Q: What surface does the binder cover?

A: This nanobody covers strands, loops and helices of a polymerase beta nucleotidyltransferase domain-containing protein from Candidatus Liptonbacteria, where hydrophobic patches lie beside charged residues. All structures and binding changes here come from computation, not laboratory measurement.

Q: The target is: MKLENYQADKLKKEVLRIISKHLDLRDCKVFFFGSRINGKAEEGSDIDIGLEGDKSVSLATLAKINEEFEELPIFYKIQAVDFFGADDRFKIVAKEKVEFLN

The starting nanobody, numbered sequentially rather than by an antibody scheme, is: QVQLVESGGGVVQAGGSLRLSCAASGSISNAIELAWYRQAPGNVRRLVAAIRGEFDIANYEDSVRGRFTISRDNAENTVSLQMNSLKPEDTAIYYCNVKFRGPSRRSSYDSWGQGTQVTVSS

Predicted starting complex, target first:
Amino acid sequence: MKLENYQADKLKKEVLRIISKHLDLRDCKVFFFGSRINGKAEEGSDIDIGLEGDKSVSLATLAKINEEFEELPIFYKIQAVDFFGADDRFKIVAKEKVEFLN
Amino acid sequence: QVQLVESGGGVVQAGGSLRLSCAASGSISNAIELAWYRQAPGNVRRLVAAIRGEFDIANYEDSVRGRFTISRDNAENTVSLQMNSLKPEDTAIYYCNVKFRGPSRRSSYDSWGQGTQVTVSS
């Protein structure tokens, strides 16, 4: 993944740390997707995090995770979304190229 | 700033369906989040469904998952909420929300509709 002004490995660790407060990482795949993974990123593009486990992530849990991402001292906007039960048309396209964190 | 107008609310019997529509005064193709919220009597406004990210991945409140579908039509600048198998507890004012990126990469701003009433009778 391409990042300006931040180490990708440090970001992966921070993302996993935050998510692990709310979800069991043994039951949930965490991955980067979107423009920063498929090579179409412009400088300052958002960082998109996909979550996919064996059950849905509640909207309340997603909100808490995203609020903690906003507290990170990083230039980029980070957003997590739940892929569980997502429409296959959108999910298949989004997952054509991903970078797993776990 | 984009203006939003909801429509499609009304009174329906339990088990019925309604389709809410949210017409935007301008383009929503660059929105970073599209959402429907609802506020039941005596309660705070709560998120029901949202489309986030670059690929329109939708997420839902557990109580509506499988019954409600959020969608957008960029050509018509609309956000819709198809509501099936309606229950009395779905009775609420439904609000459309669209979030745009602000002047800096970390900032954002929201547009809200006026709301549309949905009443589900038993």

True or false: changing the binder's G to R at position 53 and I to T at position 57 favors binding.

A: False; predicted binding falls sharply, with no reliable pose. In CDR2, G53 grazes target D48 and Q79, while I57 rests against target V81, F83, A86 and F90. Arginine may crowd the interface, and threonine may cover that hydrophobic patch poorly.

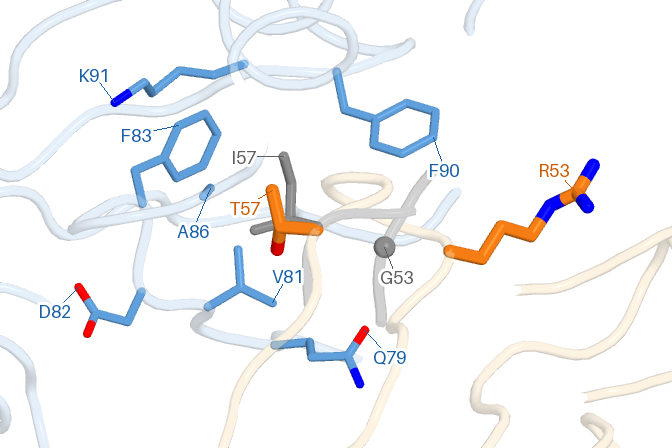
Replacements at binder positions 53 and 57, old side chains gray and new orange, with target Q79, V81 and F90 in blue. The close-ups each come from a single predicted structure, whose polar contacts are dashed; the discussion ignores those that don't recur across predictions.

Q: Are R to E at position 101 and R to I at position 105 worth keeping?

A: No, predicted binding declines steeply, and the mutant cannot be placed confidently. In CDR3, R101 forms a salt bridge with target D46, and R105 hydrogen-bonds to target E43's backbone. Glutamate would probably repel D46, and isoleucine's side chain cannot hydrogen-bond.

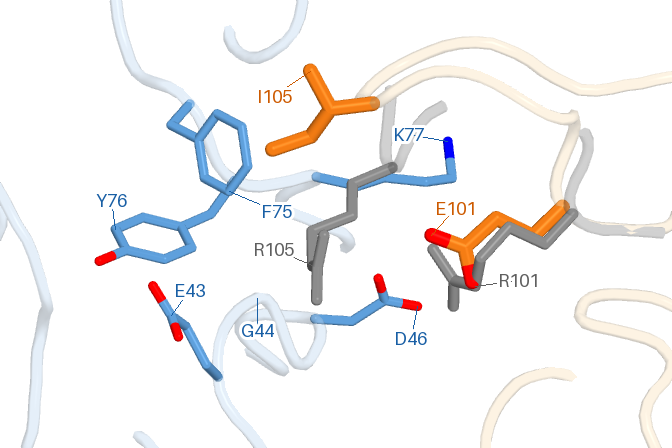
Replacements at binder positions 101 and 105, with target E43, D46 and F75.

Q: Which way does binding move with I to L at position 32 and R to T at position 106?

A: Upward in the prediction, so both carry forward. In CDR1, L32 still touches target K77 and adds a backbone hydrogen bond to target Q79. In CDR3, T106 stays against target F75, trading arginine's bonds to the target's E70 and I74 backbones for a backbone bond to K77. Better backbone pairing may explain the gain.

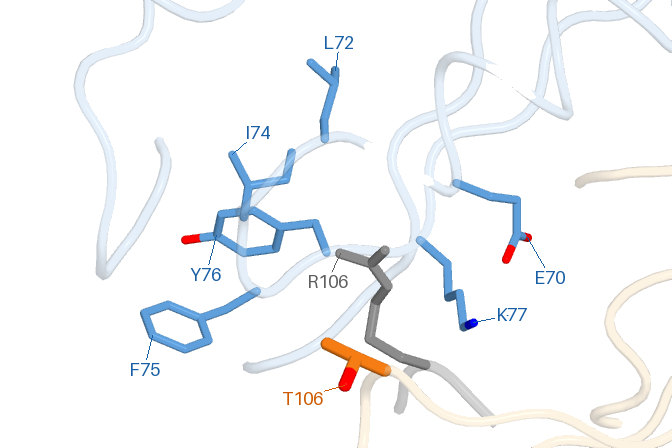
R to T at binder position 106, with target E70, F75 and K77.

Q: Do R to W at position 52 and P to R at position 103 raise affinity?

A: No, predicted affinity drops below that of the best design so far. In CDR2, W52 keeps target V81 and adds L59 and L62, while binder I57 shifts from target F90 to F33. Position 103 in CDR3 has no steady contact either way, so the cause is unclear.

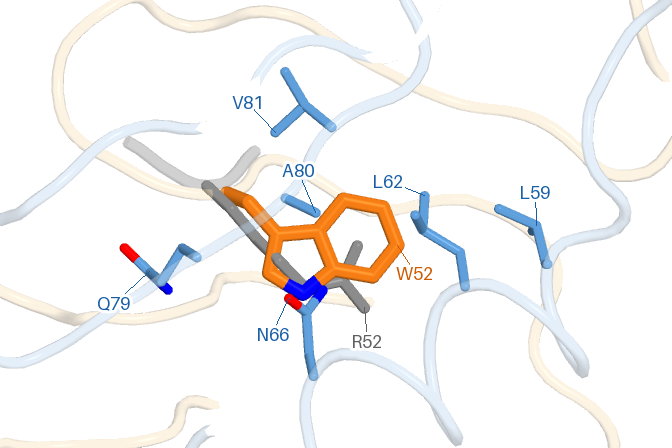
R to W at binder position 52, with target L59, L62 and V81.

Q: True or false: E to Y at position 33 with F to L at position 55 favors binding.

A: False; modelled binding is far worse, with no dependable pose. Binder E33 only brushes target Q79, but F55 in CDR2 lies against target F33, G34, V93 and A94. Leucine may underfill that site, or tyrosine may be too bulky.

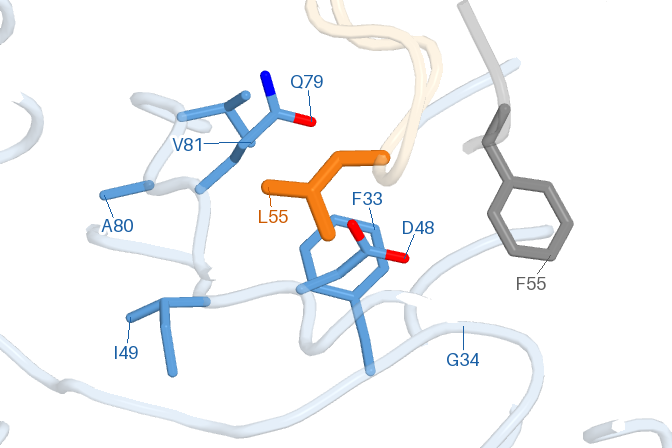
F to L at binder position 55, with target F33 and G34.

Q: Would G to A at position 53 and D to N at position 56 be worth adopting?

A: No, expected binding falls greatly, and placement is uncertain. Binder G53 now makes a backbone hydrogen bond to target Q79, and D56 touches target F90. Even a methyl group might disturb that backbone bond, though the lost charge could also matter.

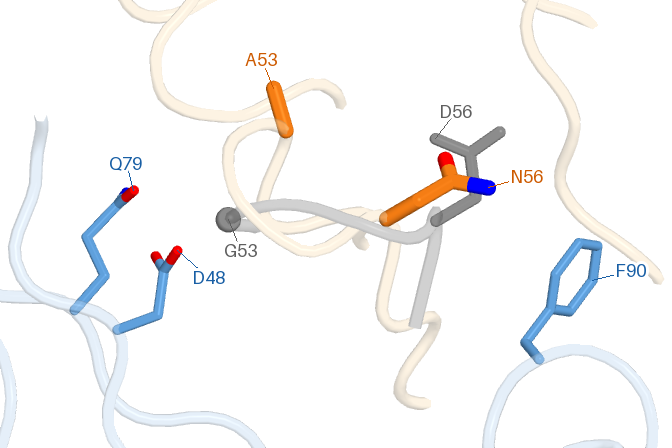
Replacements at binder positions 53 and 56, with target D48, Q79 and F90.

Q: In which direction do N to L at position 59 and R to K at position 105 take binding?

A: Far downward in the prediction, without a trustworthy pose. N59 in CDR2 touches target L62 and hydrogen-bonds to target D82's backbone, which leucine's side chain cannot do. Binder R105 now forms a salt bridge with target E4, which the shorter lysine might miss.

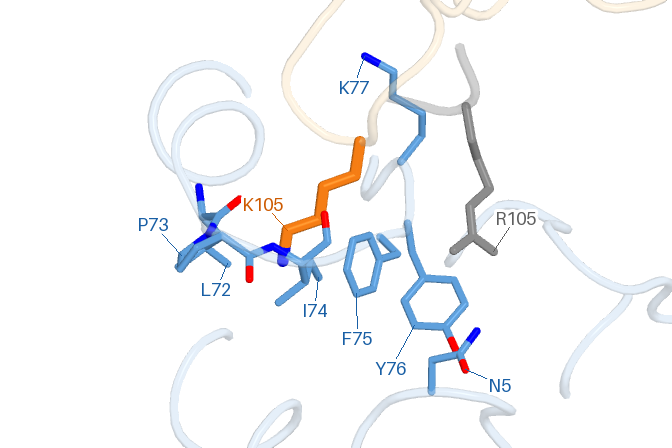
R to K at binder position 105, with target I74, F75 and Y76.

Q: Is affinity gained with L to E at position 32 and E to S at position 54?

A: No, computed affinity drops heavily, and no pose is convincing. Binder L32 lies against target K77, while E54 hydrogen-bonds to target S35's backbone but sits near the like-charged target D48. Any relief of that repulsion seems outweighed, perhaps by losing leucine's packing.

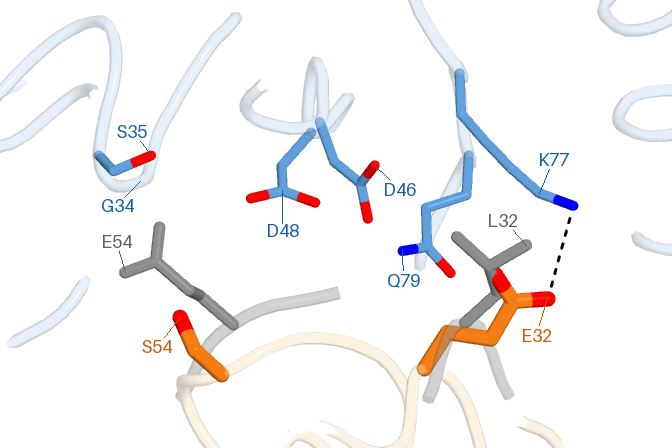
Replacements at binder positions 32 and 54, with target S35, D48 and K77.

Q: True or false: R to W at position 52 with E to R at position 54 favors binding.

A: True, as predicted, and both join the best design so far. W52 leaves target V81 for Q79 and the helix residues L59, L62, A63 and N66, a broad surface suited to a large ring. R54 makes no steady contact but may help by removing repulsion from target D48. Binder S108 also gains a hydrogen bond to target E70. Since tryptophan appears in an earlier losing mutant, its accompanying replacement seems to matter.

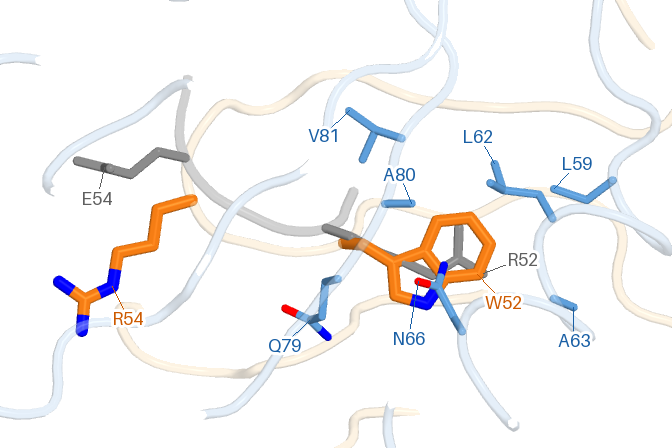
Replacements at binder positions 52 and 54, with target L59, L62, A63 and N66.

Q: Are N to F at position 59 and T to M at position 106 worth keeping?

A: No, predicted binding is much weaker, and the pose is unresolved. Phenylalanine cannot reproduce asparagine's hydrogen bond to target D82, and methionine may fit less well than threonine beside target F75.

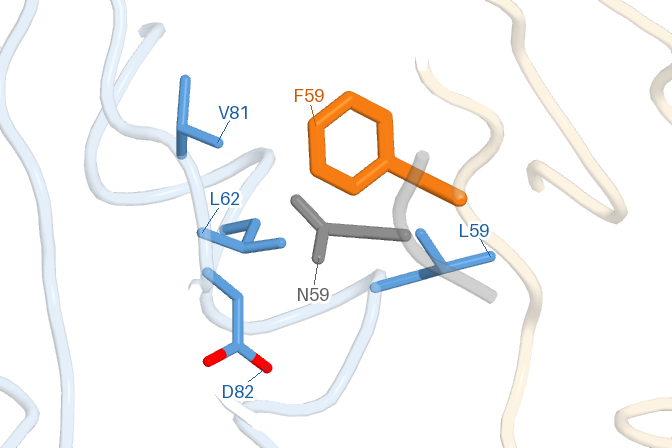
N to F at binder position 59, with target L62 and D82.

Q: Where does binding go with R to K at position 101 and S to T at position 107?

A: Steeply downward in the model. K101 touches target K77 instead of pairing with target D46, so positive charge alone seems insufficient. T107 loses serine's faint contact with K77, and binder T106 stops resting on target F75.

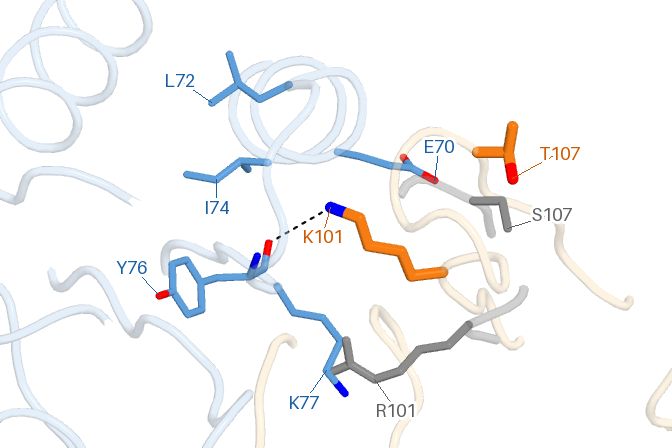
Replacements at binder positions 101 and 107, with target E70, Y76 and K77.

Q: Do F to D at position 55 and N to F at position 59 increase affinity?

A: No, predicted affinity is far lower, with no credible placement. Binder F55 now meets target F33, G34 and D48, so aspartate would put acid beside acid. Position 59 again loses its hydrogen-bonding amide.

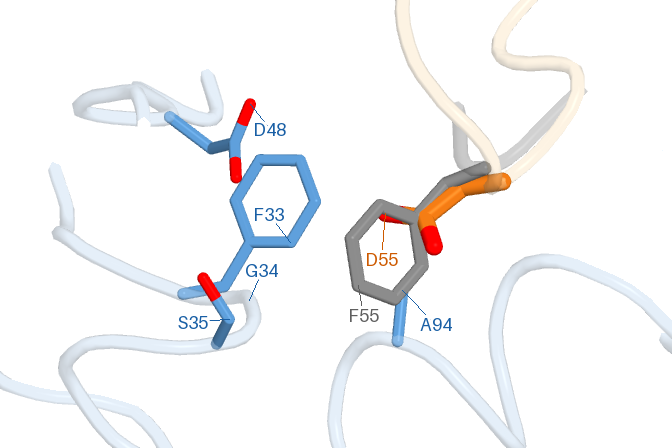
F to D at binder position 55, with target F33, G34 and D48.

Q: True or false: L to M at position 32 with F to I at position 55 favors binding.

A: False; the prediction strongly disfavors it. M32 preserves leucine's contacts, but I55 retains only target F33, and binder W52 loses target L59, A63 and N66. Removing the ring may loosen CDR2 more widely.

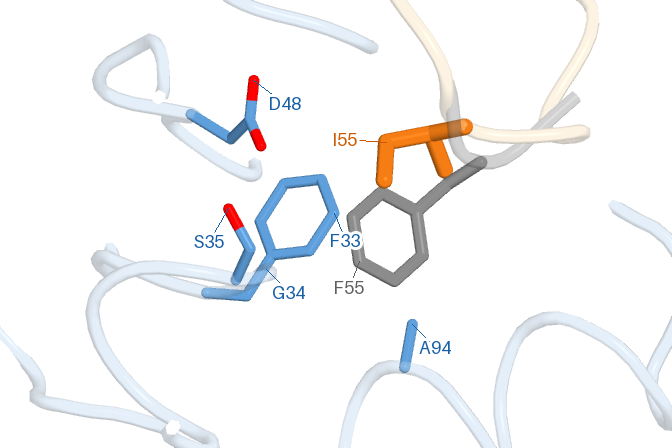
F to I at binder position 55, with target F33, G34 and D48.

Q: Would L to I at position 32 and R to Y at position 101 be worth adopting?

A: No, computed binding declines sharply. I32 only skims target E70 and Q79, without leucine's backbone bond. Y101 leans on target K77, and the salt bridge to target D46 disappears. Either loss could contribute.

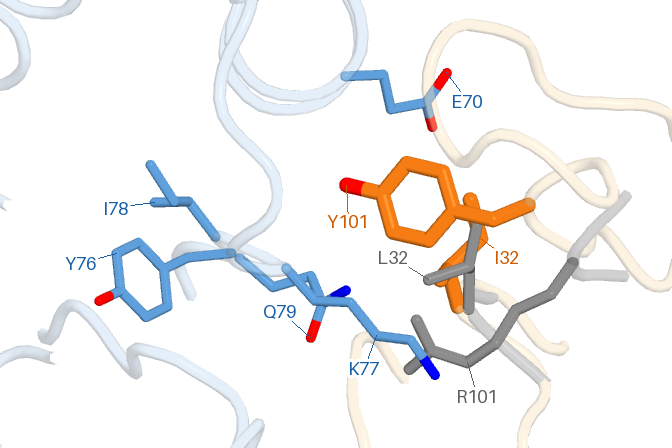
Replacements at binder positions 32 and 101, with target E70, K77 and Q79.

Q: How does binding shift with F to K at position 55 and T to N at position 106?

A: Far downward, by prediction. K55 leaves target F33, G34 and D48 for F90, and N106 trades the bond to target K77 for one to I74's backbone. Binder W52 again loses much of the helix, suggesting that its seating depends on F55.

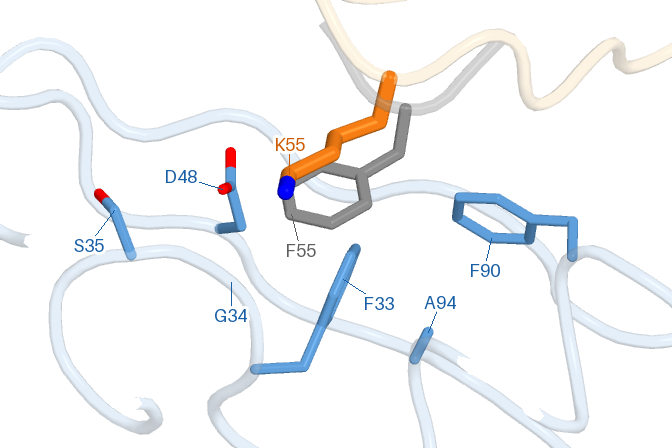
F to K at binder position 55, with target F33, D48 and F90.

Q: Do E to Q at position 33 and A to G at position 58 raise affinity?

A: Yes, predicted affinity improves, and both are kept. E33 grazes target Q79, whereas Q33, A58 and G58 make no steady contact, so the effect seems indirect. Binder F55 and I57 gain target F90, and I57 gains target A86, while contacts elsewhere in CDR2 are lost.

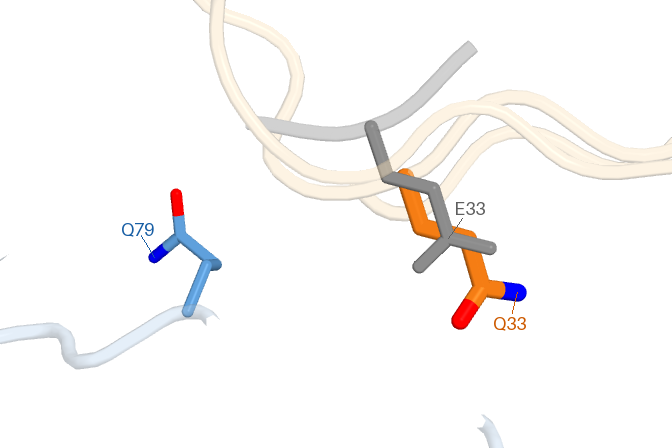
E to Q at binder position 33, with target Q79.

Q: Which design is best overall?

A: That mutant is predicted to bind far better than the start, with moderate confidence in its interface. It carries L32, Q33, W52, R54, G58 and T106: QVQLVESGGGVVQAGGSLRLSCAASGSISNALQLAWYRQAPGNVRRLVAAIWGRFDIGNYEDSVRGRFTISRDNAENTVSLQMNSLKPEDTAIYYCNVKFRGPSRTSSYDSWGQGTQVTVSS

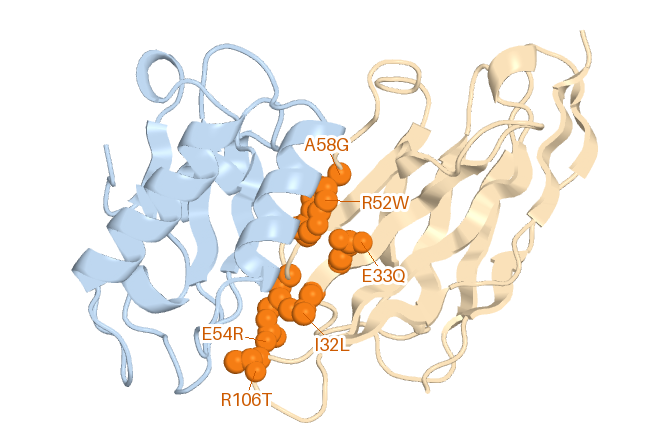
The final complex, target pale blue and binder pale orange, with side chains that differ from the start as orange spheres.

Q: What does this target want from a binder?

A: The predictions favor a hydrophobic CDR2: tryptophan at 52 against the target's L59 to N66 helix, phenylalanine at 55 by target F33, and isoleucine at 57 over target V81, A86 and F90. Around these, they favor arginine at 101 for target D46, leucine at 32 and threonine at 106 beside target K77, and serine at 108 for target E70. Glycine at 53, asparagine at 59 and arginine at 105 appear best retained.

They disfavor removing the ring at 55, replacing arginine at 101, putting hydrophobic side chains at 59, and possibly keeping acids at 33 and 54. Because the replacements come in pairs, each single-position preference remains an inference.